Q: The site on this bacterial adenosylmethionine decarboxylase mixes acidic side chains with greasy ones and small polar ones, mostly along helices. How can a nanobody cover the hydrophobic surface while giving the polar groups partners to replace the water they lose?

The target: MSTRSSNRRHAALAGRHLLIECFGGHADLDAETLESLLRASAAAGGATVLSCHLHGFGAGRGVTGVALLAESHITVHTWPERGYAAFDVFMCGNCEARQAATIIEQAVPGATVDIHAVDRPRSGDRP

The starting nanobody: EVQLLESGGGLVQAGDSLRLSCAASGRTFSLLKMGWFRQAPGKEREFVAAIGPSGSKTYYADSVKGRFTISRDNAKNTVYLQMNSLKPEDTAIYYCAALSLLFKGKYYLASKYPYWGQGTQVTVSS

Predicted structure:
């Protein structure tokens, strides 16, 4: 039972990193809209935004950006020419990272969204 | 989609203030650019003010600049128009409007707005 107890303790303390693949309209959102999306996602996850920084590459060229959080970060990079946007949500284990991802998914109805979750640090794989 | 409902209109004297509210339905309100338009009897609907999704960027028609303030509360899904120093020329039906999520372009053109409220009457007597 100590192995189960150790894994439960590590899972409760581990950060959650969600890698979010969006195919569809997220790729066409402008920087101002993406900033609002990152801020809304952070709030839904229970995180505190320290600052947001986004850079638009020009008409039709996409956006890159980050929301710096007290609890880690949320990032975005879009490729309008591919209809693709990559988000990542990294939050401490006390946050609701999945709720942040839900906001991102629901922002563009009809988009195809795939989410891969990783705990950091990973329990049981290292000393 | 988005449903919009204005309130706060009424009859006031010149020089008075009014605050209009626009309650929005829909989960994506915080991502939408929002605007206020007005239409006086016998005239075309005209742009009054617009606000970006975060509330940090605002735009005003020259006729209201310095007197009207647009703001938003994304937690309450509400857009406001504070109207100070009202004039008889401000008499109109005021409409709240929203742009689509993917819109890019000219925010001051009414024809670009797919979502509209029913309007609220503001009457300013001298």
């Amino acid at each position: 039972m100590s192995t189960r107890s150790s894994n439960r303790r590590h899972a409760a303390l581990a950060g959650r990193h969600l890698l979010i693949e969006c195919f569809g309209g997220h790729a066409d959102l402008d920087a101002e809209t993406l900033e609002s999306l990152l801020r809304a996602s952070a709030a839904a996850g229970g995180a505190t935004v320290l600052s947001c920084h986004l850079h638009g590459f020009g008409a039709g060229r996409g956006v890159t950006g980050v929301a710096l959080l007290a609890e880690s970060h949320i990032t975005v990079h879009t490729w309008p020419e591919r209809g693709y946007a990559a988000f990542d949500v990294f939050m401490c284990g006390n946050c609701e990272a999945r709720q942040a991802a839900t906001i991102i998914e629901q922002a563009v109805p009809g988009a195809t969204v795939d989410i891969h979750a990783v705990d950091r640090p990973r329990s049981g794989d290292r000393p | 989609e988005v449903q919009l409902l204005e309130s706060g209109g009424g009859l006031v004297q010149a020089g008075d203030s009014l605050r209009l509210s626009c309650a929005a339905s829909g989960r994506t309100f915080s991502l939408l650019k929002m605007g206020w338009f007005r239409q006086a009897p016998g005239k075309e609907r005209e742009f009054v003010a617009a606000i970006g999704p975060s509330g940090s960027k605002t735009y005003y028609a020259d006729s209201v600049k310095g007197r009207f303030t647009i703001s938003r509360d994304n937690a309450k899904n509400t857009v406001y128009l504070q109207m100070n120093s009202l004039k008889p020329e401000d008499t109109a039906i005021y409409y709240c409007a929203a742009l689509s999520l993917l819109f890019k372009g000219k925010y001051y053109l009414a024809s670009k707005y797919p979502y509209w409220g029913q309007g609220t009457q503001v009457t300013v007597s001298s």

A: Every structure and binding change here comes from a computer model, not a measurement. Numbering is sequential along each chain, with no antibody scheme, and all replacements are in the binder. At the start, binder Leu31 in CDR1 and Leu101 and Leu102 in CDR3 supply hydrophobic contact, Lys33 pairs with target Asp30, and CDR2 lies against target Glu32 and Ser36. This design is the current lead until a variant beats it.

Q: Assume Leu31→Arg + Leu102→Val is introduced. Is binding predicted to drop?

A: Yes, it is predicted to drop sharply. Leu31 rests against target Ser36, Leu37 and Ala107, and Leu102 against target Leu29. The variant cannot be placed reliably, so its contacts are unknown. A charge in a largely nonpolar patch and a shorter CDR3 side chain could both be costly.

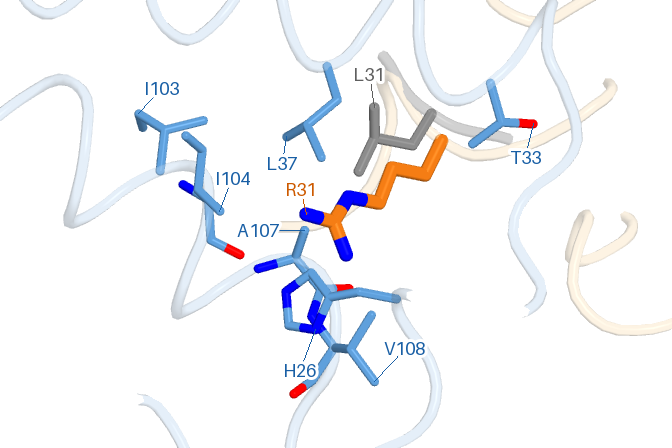
Leu31→Arg is overlaid on the earlier pose near target Leu37 and Ala107, with the old side chain gray, the new one orange and target residues blue. Each close-up shows one of several predicted models, with close polar atoms joined by dashes; a bond that most other predictions lack is treated as absent in the text.

Q: What is the expected outcome of Thr28→Gly + Pro53→Lys?

A: Probably diminished binding. Thr28 in CDR1 only grazes target Gln106 and Ala107, while Pro53 in CDR2 sits against target Glu32. Lysine might seem suited to that acid, but no dependable pose emerges. Adding glycine and removing proline may loosen both loops.

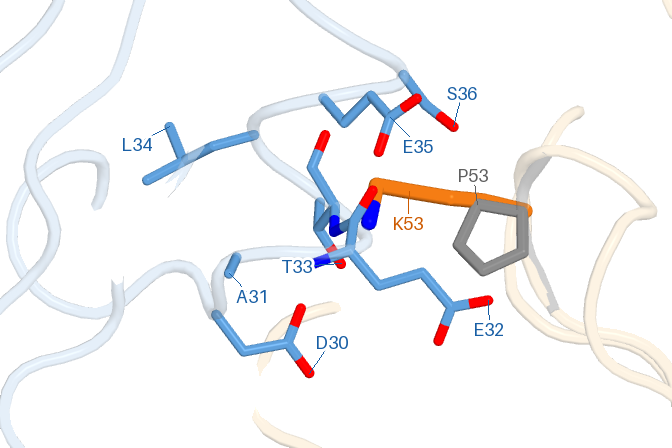
Pro53→Lys is overlaid on the earlier pose beside target Asp30, Glu32 and Thr33.

Q: Would swapping the current lead for Ser30→Asn + Leu31→Tyr improve it?

A: No, that is a predicted setback. Ser30 in CDR1 skims target Ser36 and Ala40, next to Leu31's hydrophobic contact. Both replacements add bulk and might crowd the helix, though the variant's placement is too uncertain to tell.

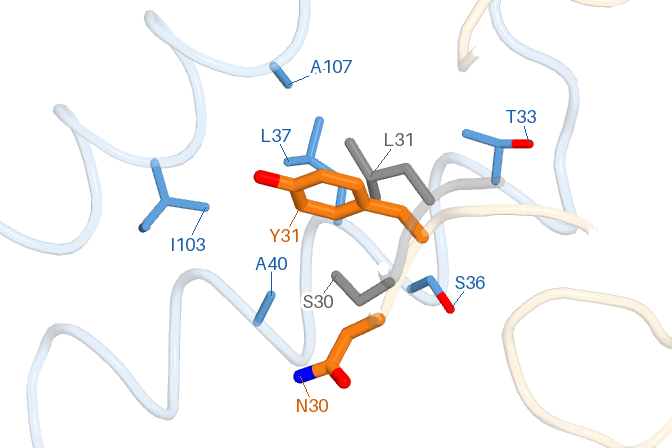
Ser30→Asn + Leu31→Tyr appears with target Ser36, Leu37, Ala40 and Ala107.

Q: Frankly, is Thr28→Met + Leu31→His bad news for binding?

A: Yes, predicted binding suffers badly, and the new contacts are unresolved. Methionine lengthens a side chain at the rim, while histidine puts a polar ring where leucine meets target Leu37 and Ala107. The ring is a plausible culprit, but its effect is not isolated.

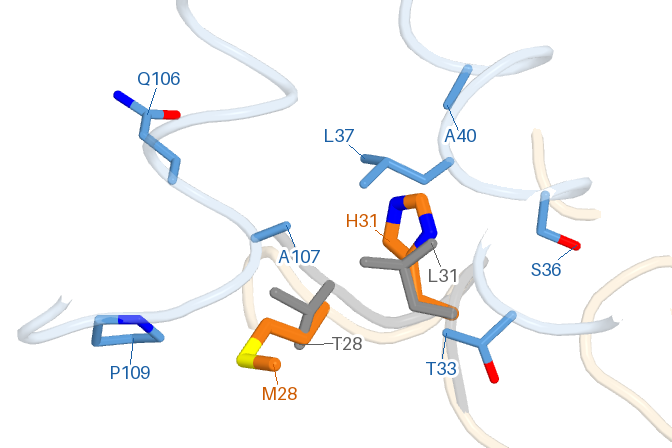
Thr28→Met + Leu31→His is overlaid on the earlier pose near target Leu37, Gln106 and Ala107.

Q: What verdict would you give Lys33→His + Ser54→His?

A: Unfavourable; modelled binding goes down. Lys33 in CDR1 forms a salt bridge with target Asp30, and Ser54 in CDR2 makes a backbone hydrogen bond to target Ser36. The variant has no trustworthy pose, but histidine is shorter than lysine and mostly uncharged, so it probably cannot sustain the bridge.

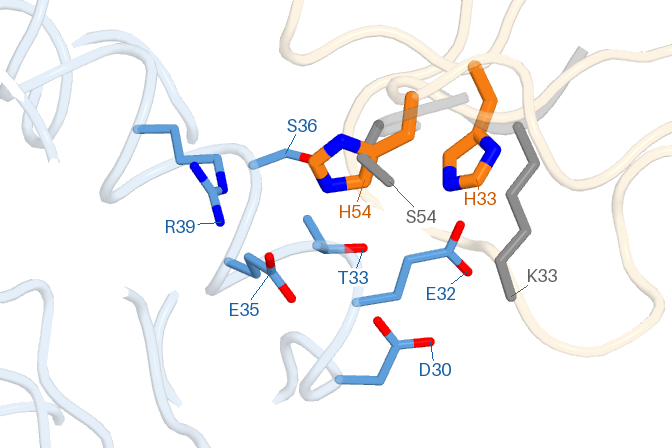
Lys33→His + Ser54→His is shown with target Asp30, Glu32 and Ser36.

Q: Assume Leu101→Ala + Leu102→Phe goes in. Is binding predicted to drop?

A: Yes, it is predicted to fall. Both leucines lean on target Leu29, and Leu101 also reaches target Val108. Shrinking one and enlarging the other may spoil the fit even though both stay nonpolar, but the model settles on no clear arrangement.

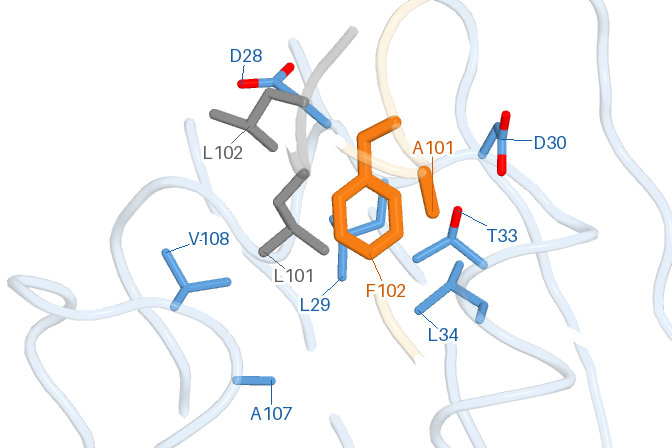
Leu101→Ala + Leu102→Phe is overlaid on the earlier pose by target Leu29 and Val108.

Q: What is expected from Leu101→Val + Lys104→Leu?

A: Weaker binding is expected, again without a reliable pose. Lys104 in CDR3 donates a hydrogen bond to the backbone of target Asp28, which a leucine side chain cannot do. That loss may matter, as may valine's different shape beside target Leu29.

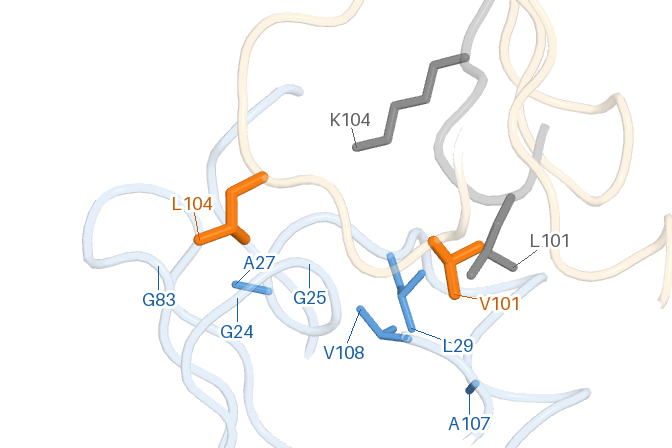
Leu101→Val + Lys104→Leu appears with target Gly25, Leu29 and Val108.

Q: Would Ser54→Thr + Leu101→Pro improve on the current lead?

A: Yes, a large predicted improvement, and both replacements are carried forward. In place of serine's bond to target Ser36, Thr54 hydrogen-bonds to target Glu32 through both backbone and side chain, and nestles against target Glu32, Glu35 and Ser36. Threonine keeps a hydroxyl and adds a methyl, which seems to suit this helix.

Pro101 only brushes target Leu29 and Thr33, giving up leucine's closer contact, so any benefit may come from stiffening CDR3. Meanwhile Pro53 gains contact with target Thr33, and Leu31 loses target Ser36. Neither replacement can take sole credit.

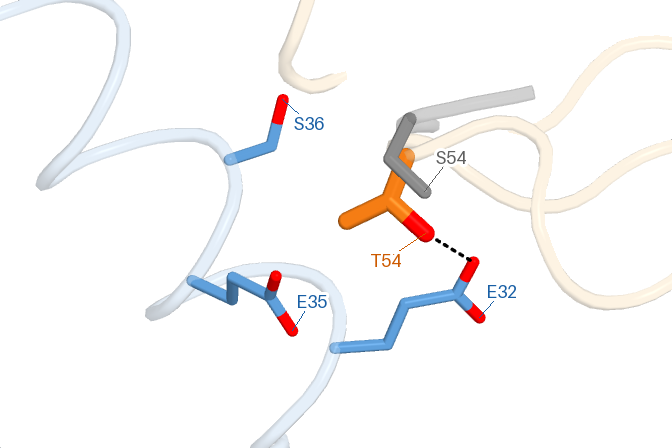
Ser54→Thr is shown beside target Glu32, Glu35 and Ser36.

Q: Is Leu31→Ile + Thr54→Ala bad news?

A: Yes, computed binding suffers. Ile31 keeps leucine's contacts with target Thr33, Leu37 and Ala107. Ala54 keeps the backbone bond to target Glu32 but loses the side-chain bond, along with contact with target Glu35 and Ser36. Those losses are the likelier cause, and a hydrogen bond gained between Arg27 and target Gln106 does not rescue the variant.

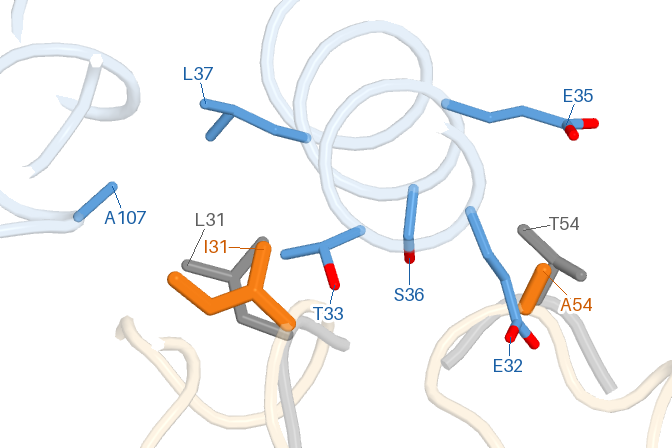
Leu31→Ile + Thr54→Ala appears with target Glu32, Glu35, Leu37 and Ala107.

Q: What is the verdict on Ser56→Arg + Leu109→Glu?

A: Favourable; predicted binding goes up, and this becomes the current lead. Ser56 in CDR2 hardly reaches target Glu32, whereas the long, positive arginine forms a salt bridge with target Glu35. Position 109 in CDR3 has no lasting target contact before or after. The bridge is the natural explanation, though an indirect effect of binder Glu109 remains possible.

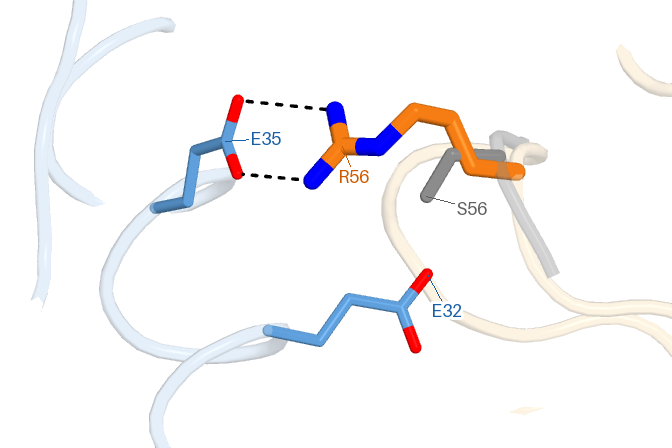
Ser56→Arg is shown with target Glu32 and Glu35.

Q: Suppose Gly52→Ser + Thr54→Ile is introduced. Is binding predicted to drop?

A: Yes, a drop is predicted. Ser52 in CDR2 turns glycine's faint contact with target Glu32 into a hydrogen bond, and Leu31 regains target Ser36. Ile54, however, loses both of threonine's hydrogen bonds to target Glu32 while covering the same residues. Filling that space is apparently not enough.

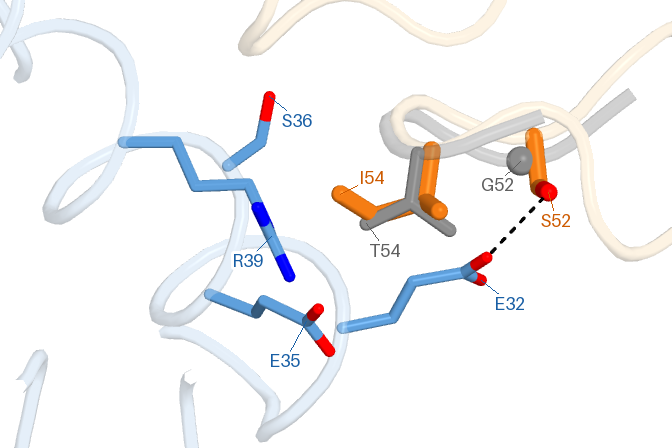
Gly52→Ser + Thr54→Ile appears near target Glu32, Glu35 and Ser36.

Q: What is the expected outcome of Leu31→Tyr + Leu102→Phe?

A: Greatly diminished binding is expected. Tyr31 keeps target Leu37 and Ala107 but trades target Thr33 for Ser36 and Ile103. Phe102 keeps target Gly25 and Leu29 but trades target Asp28 for Val108. These contacts alone do not explain so large a fall; the rigid rings may fit less comfortably than leucines.

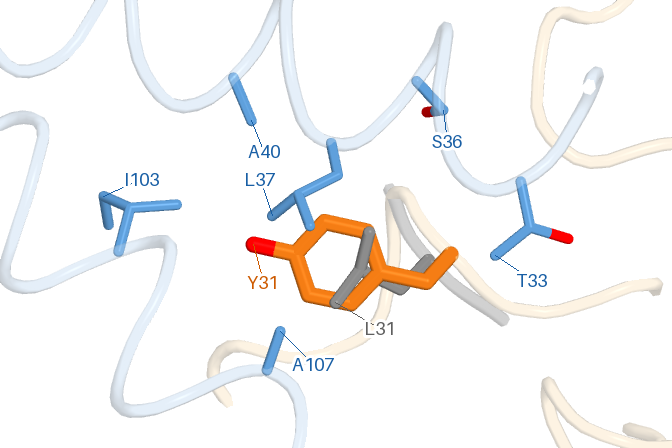
Leu31→Tyr is shown among target Ser36, Leu37, Ile103 and Ala107.

Q: Would swapping the current lead for Leu31→Ala improve it?

A: No, it is predicted to be a lateral change, so leucine stays. Alanine still touches target Leu37 but loses target Thr33 and Ala107. Those contacts appear dispensable, suggesting that bulk or polarity here matters more than losing leucine itself.

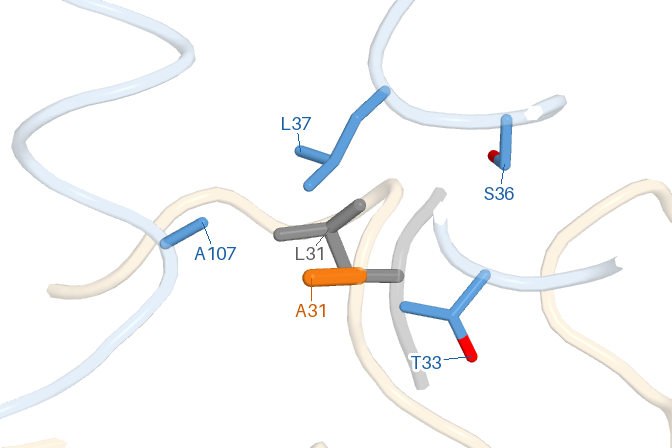
Leu31→Ala appears with target Thr33, Leu37 and Ala107.

Q: Plainly, is Arg27→Lys + Lys33→Arg bad news?

A: No, the prediction is neutral, and neither replacement is kept. Arg27 in CDR1 has no stable contact in the current lead, and lysine merely grazes target Gln106. Arg33 preserves the salt bridge to target Asp30 and adds a hydrogen bond to target Thr33. Positive charge seems to be the main requirement there.

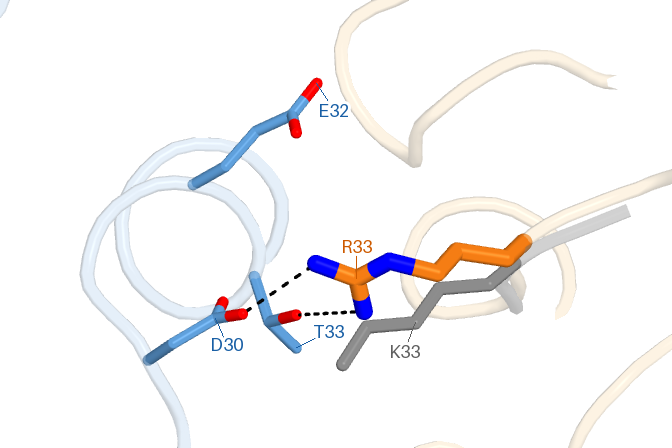
Lys33→Arg is shown with target Asp30, Glu32 and Thr33.

Q: What verdict would you give Leu32→His?

A: Favourable; computed binding goes up, and His32 joins the current lead. Neither side chain at this CDR1 position holds a contact with the target. Elsewhere, Arg27 gains a hydrogen bond to target Gln99 and lies against target Ile103, and Thr28 settles onto target Gln106, while Thr54 loses target Ser36. The gain belongs to this single replacement, perhaps through a repositioning of CDR1.

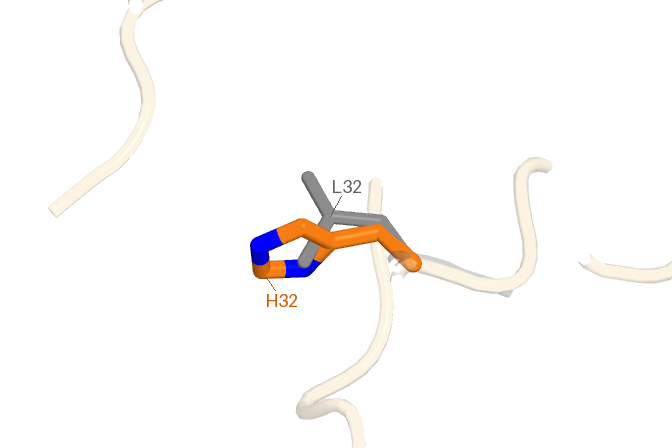
Leu32→His is shown with no target residue close enough to draw.

Q: Assume Pro53→Tyr + Pro101→Gln is introduced. Is binding predicted to drop?

A: Yes, it is predicted to drop steeply, and the variant has no credible placement. Pro53 fits against target Glu32 and Thr33, and Pro101 lightly touches target Leu29, Thr33 and Ala107. Larger side chains and freer backbones could disturb both loops, but their separate effects are unknown.

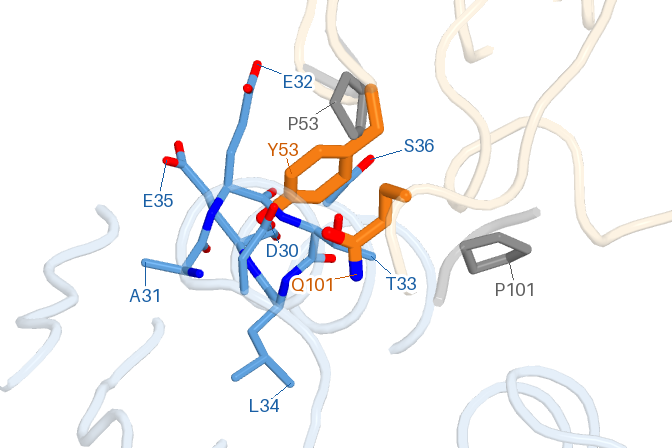
Pro53→Tyr + Pro101→Gln is overlaid on the earlier pose, with target Asp30, Glu32 and Thr33 drawn.

Q: Which design comes out best overall?

A: The one carrying Leu32→His + Ser54→Thr + Ser56→Arg + Leu101→Pro + Leu109→Glu. It is predicted to bind far better than the start, with a confidently modelled interface.

Its sequence: EVQLLESGGGLVQAGDSLRLSCAASGRTFSLHKMGWFRQAPGKEREFVAAIGPTGRKTYYADSVKGRFTISRDNAKNTVYLQMNSLKPEDTAIYYCAALSPLFKGKYYEASKYPYWGQGTQVTVSS

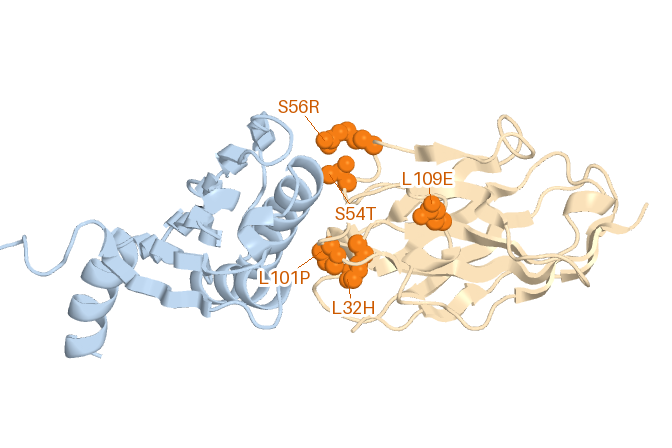
The whole final complex shows the target in pale blue and the binder in pale orange, with side chains that differ from the start as orange spheres.

Q: So what does this target want from a binder?

A: The predictions favour partners for its acids: lysine or arginine at binder position 33 for target Asp30, threonine at 54 for target Glu32, and arginine at 56 for target Glu35. They favour modest aliphatic side chains on the hydrophobic surface, with leucine or alanine at 31 against target Leu37, and leucine at 102 against target Gly25 and Leu29. Around these, binder Arg27, Ser30 and Lys104 hydrogen-bond to target Gln99, Ser36 and the Asp28 backbone, respectively. Binder His32, Pro53 and Pro101 may help by shaping the loops.

The predictions discourage aromatic or charged residues at 31, phenylalanine or valine at 102, and giving up the charge at 33, the hydroxyl at 54 or the prolines. These cautions rest on paired replacements, so each is less certain on its own.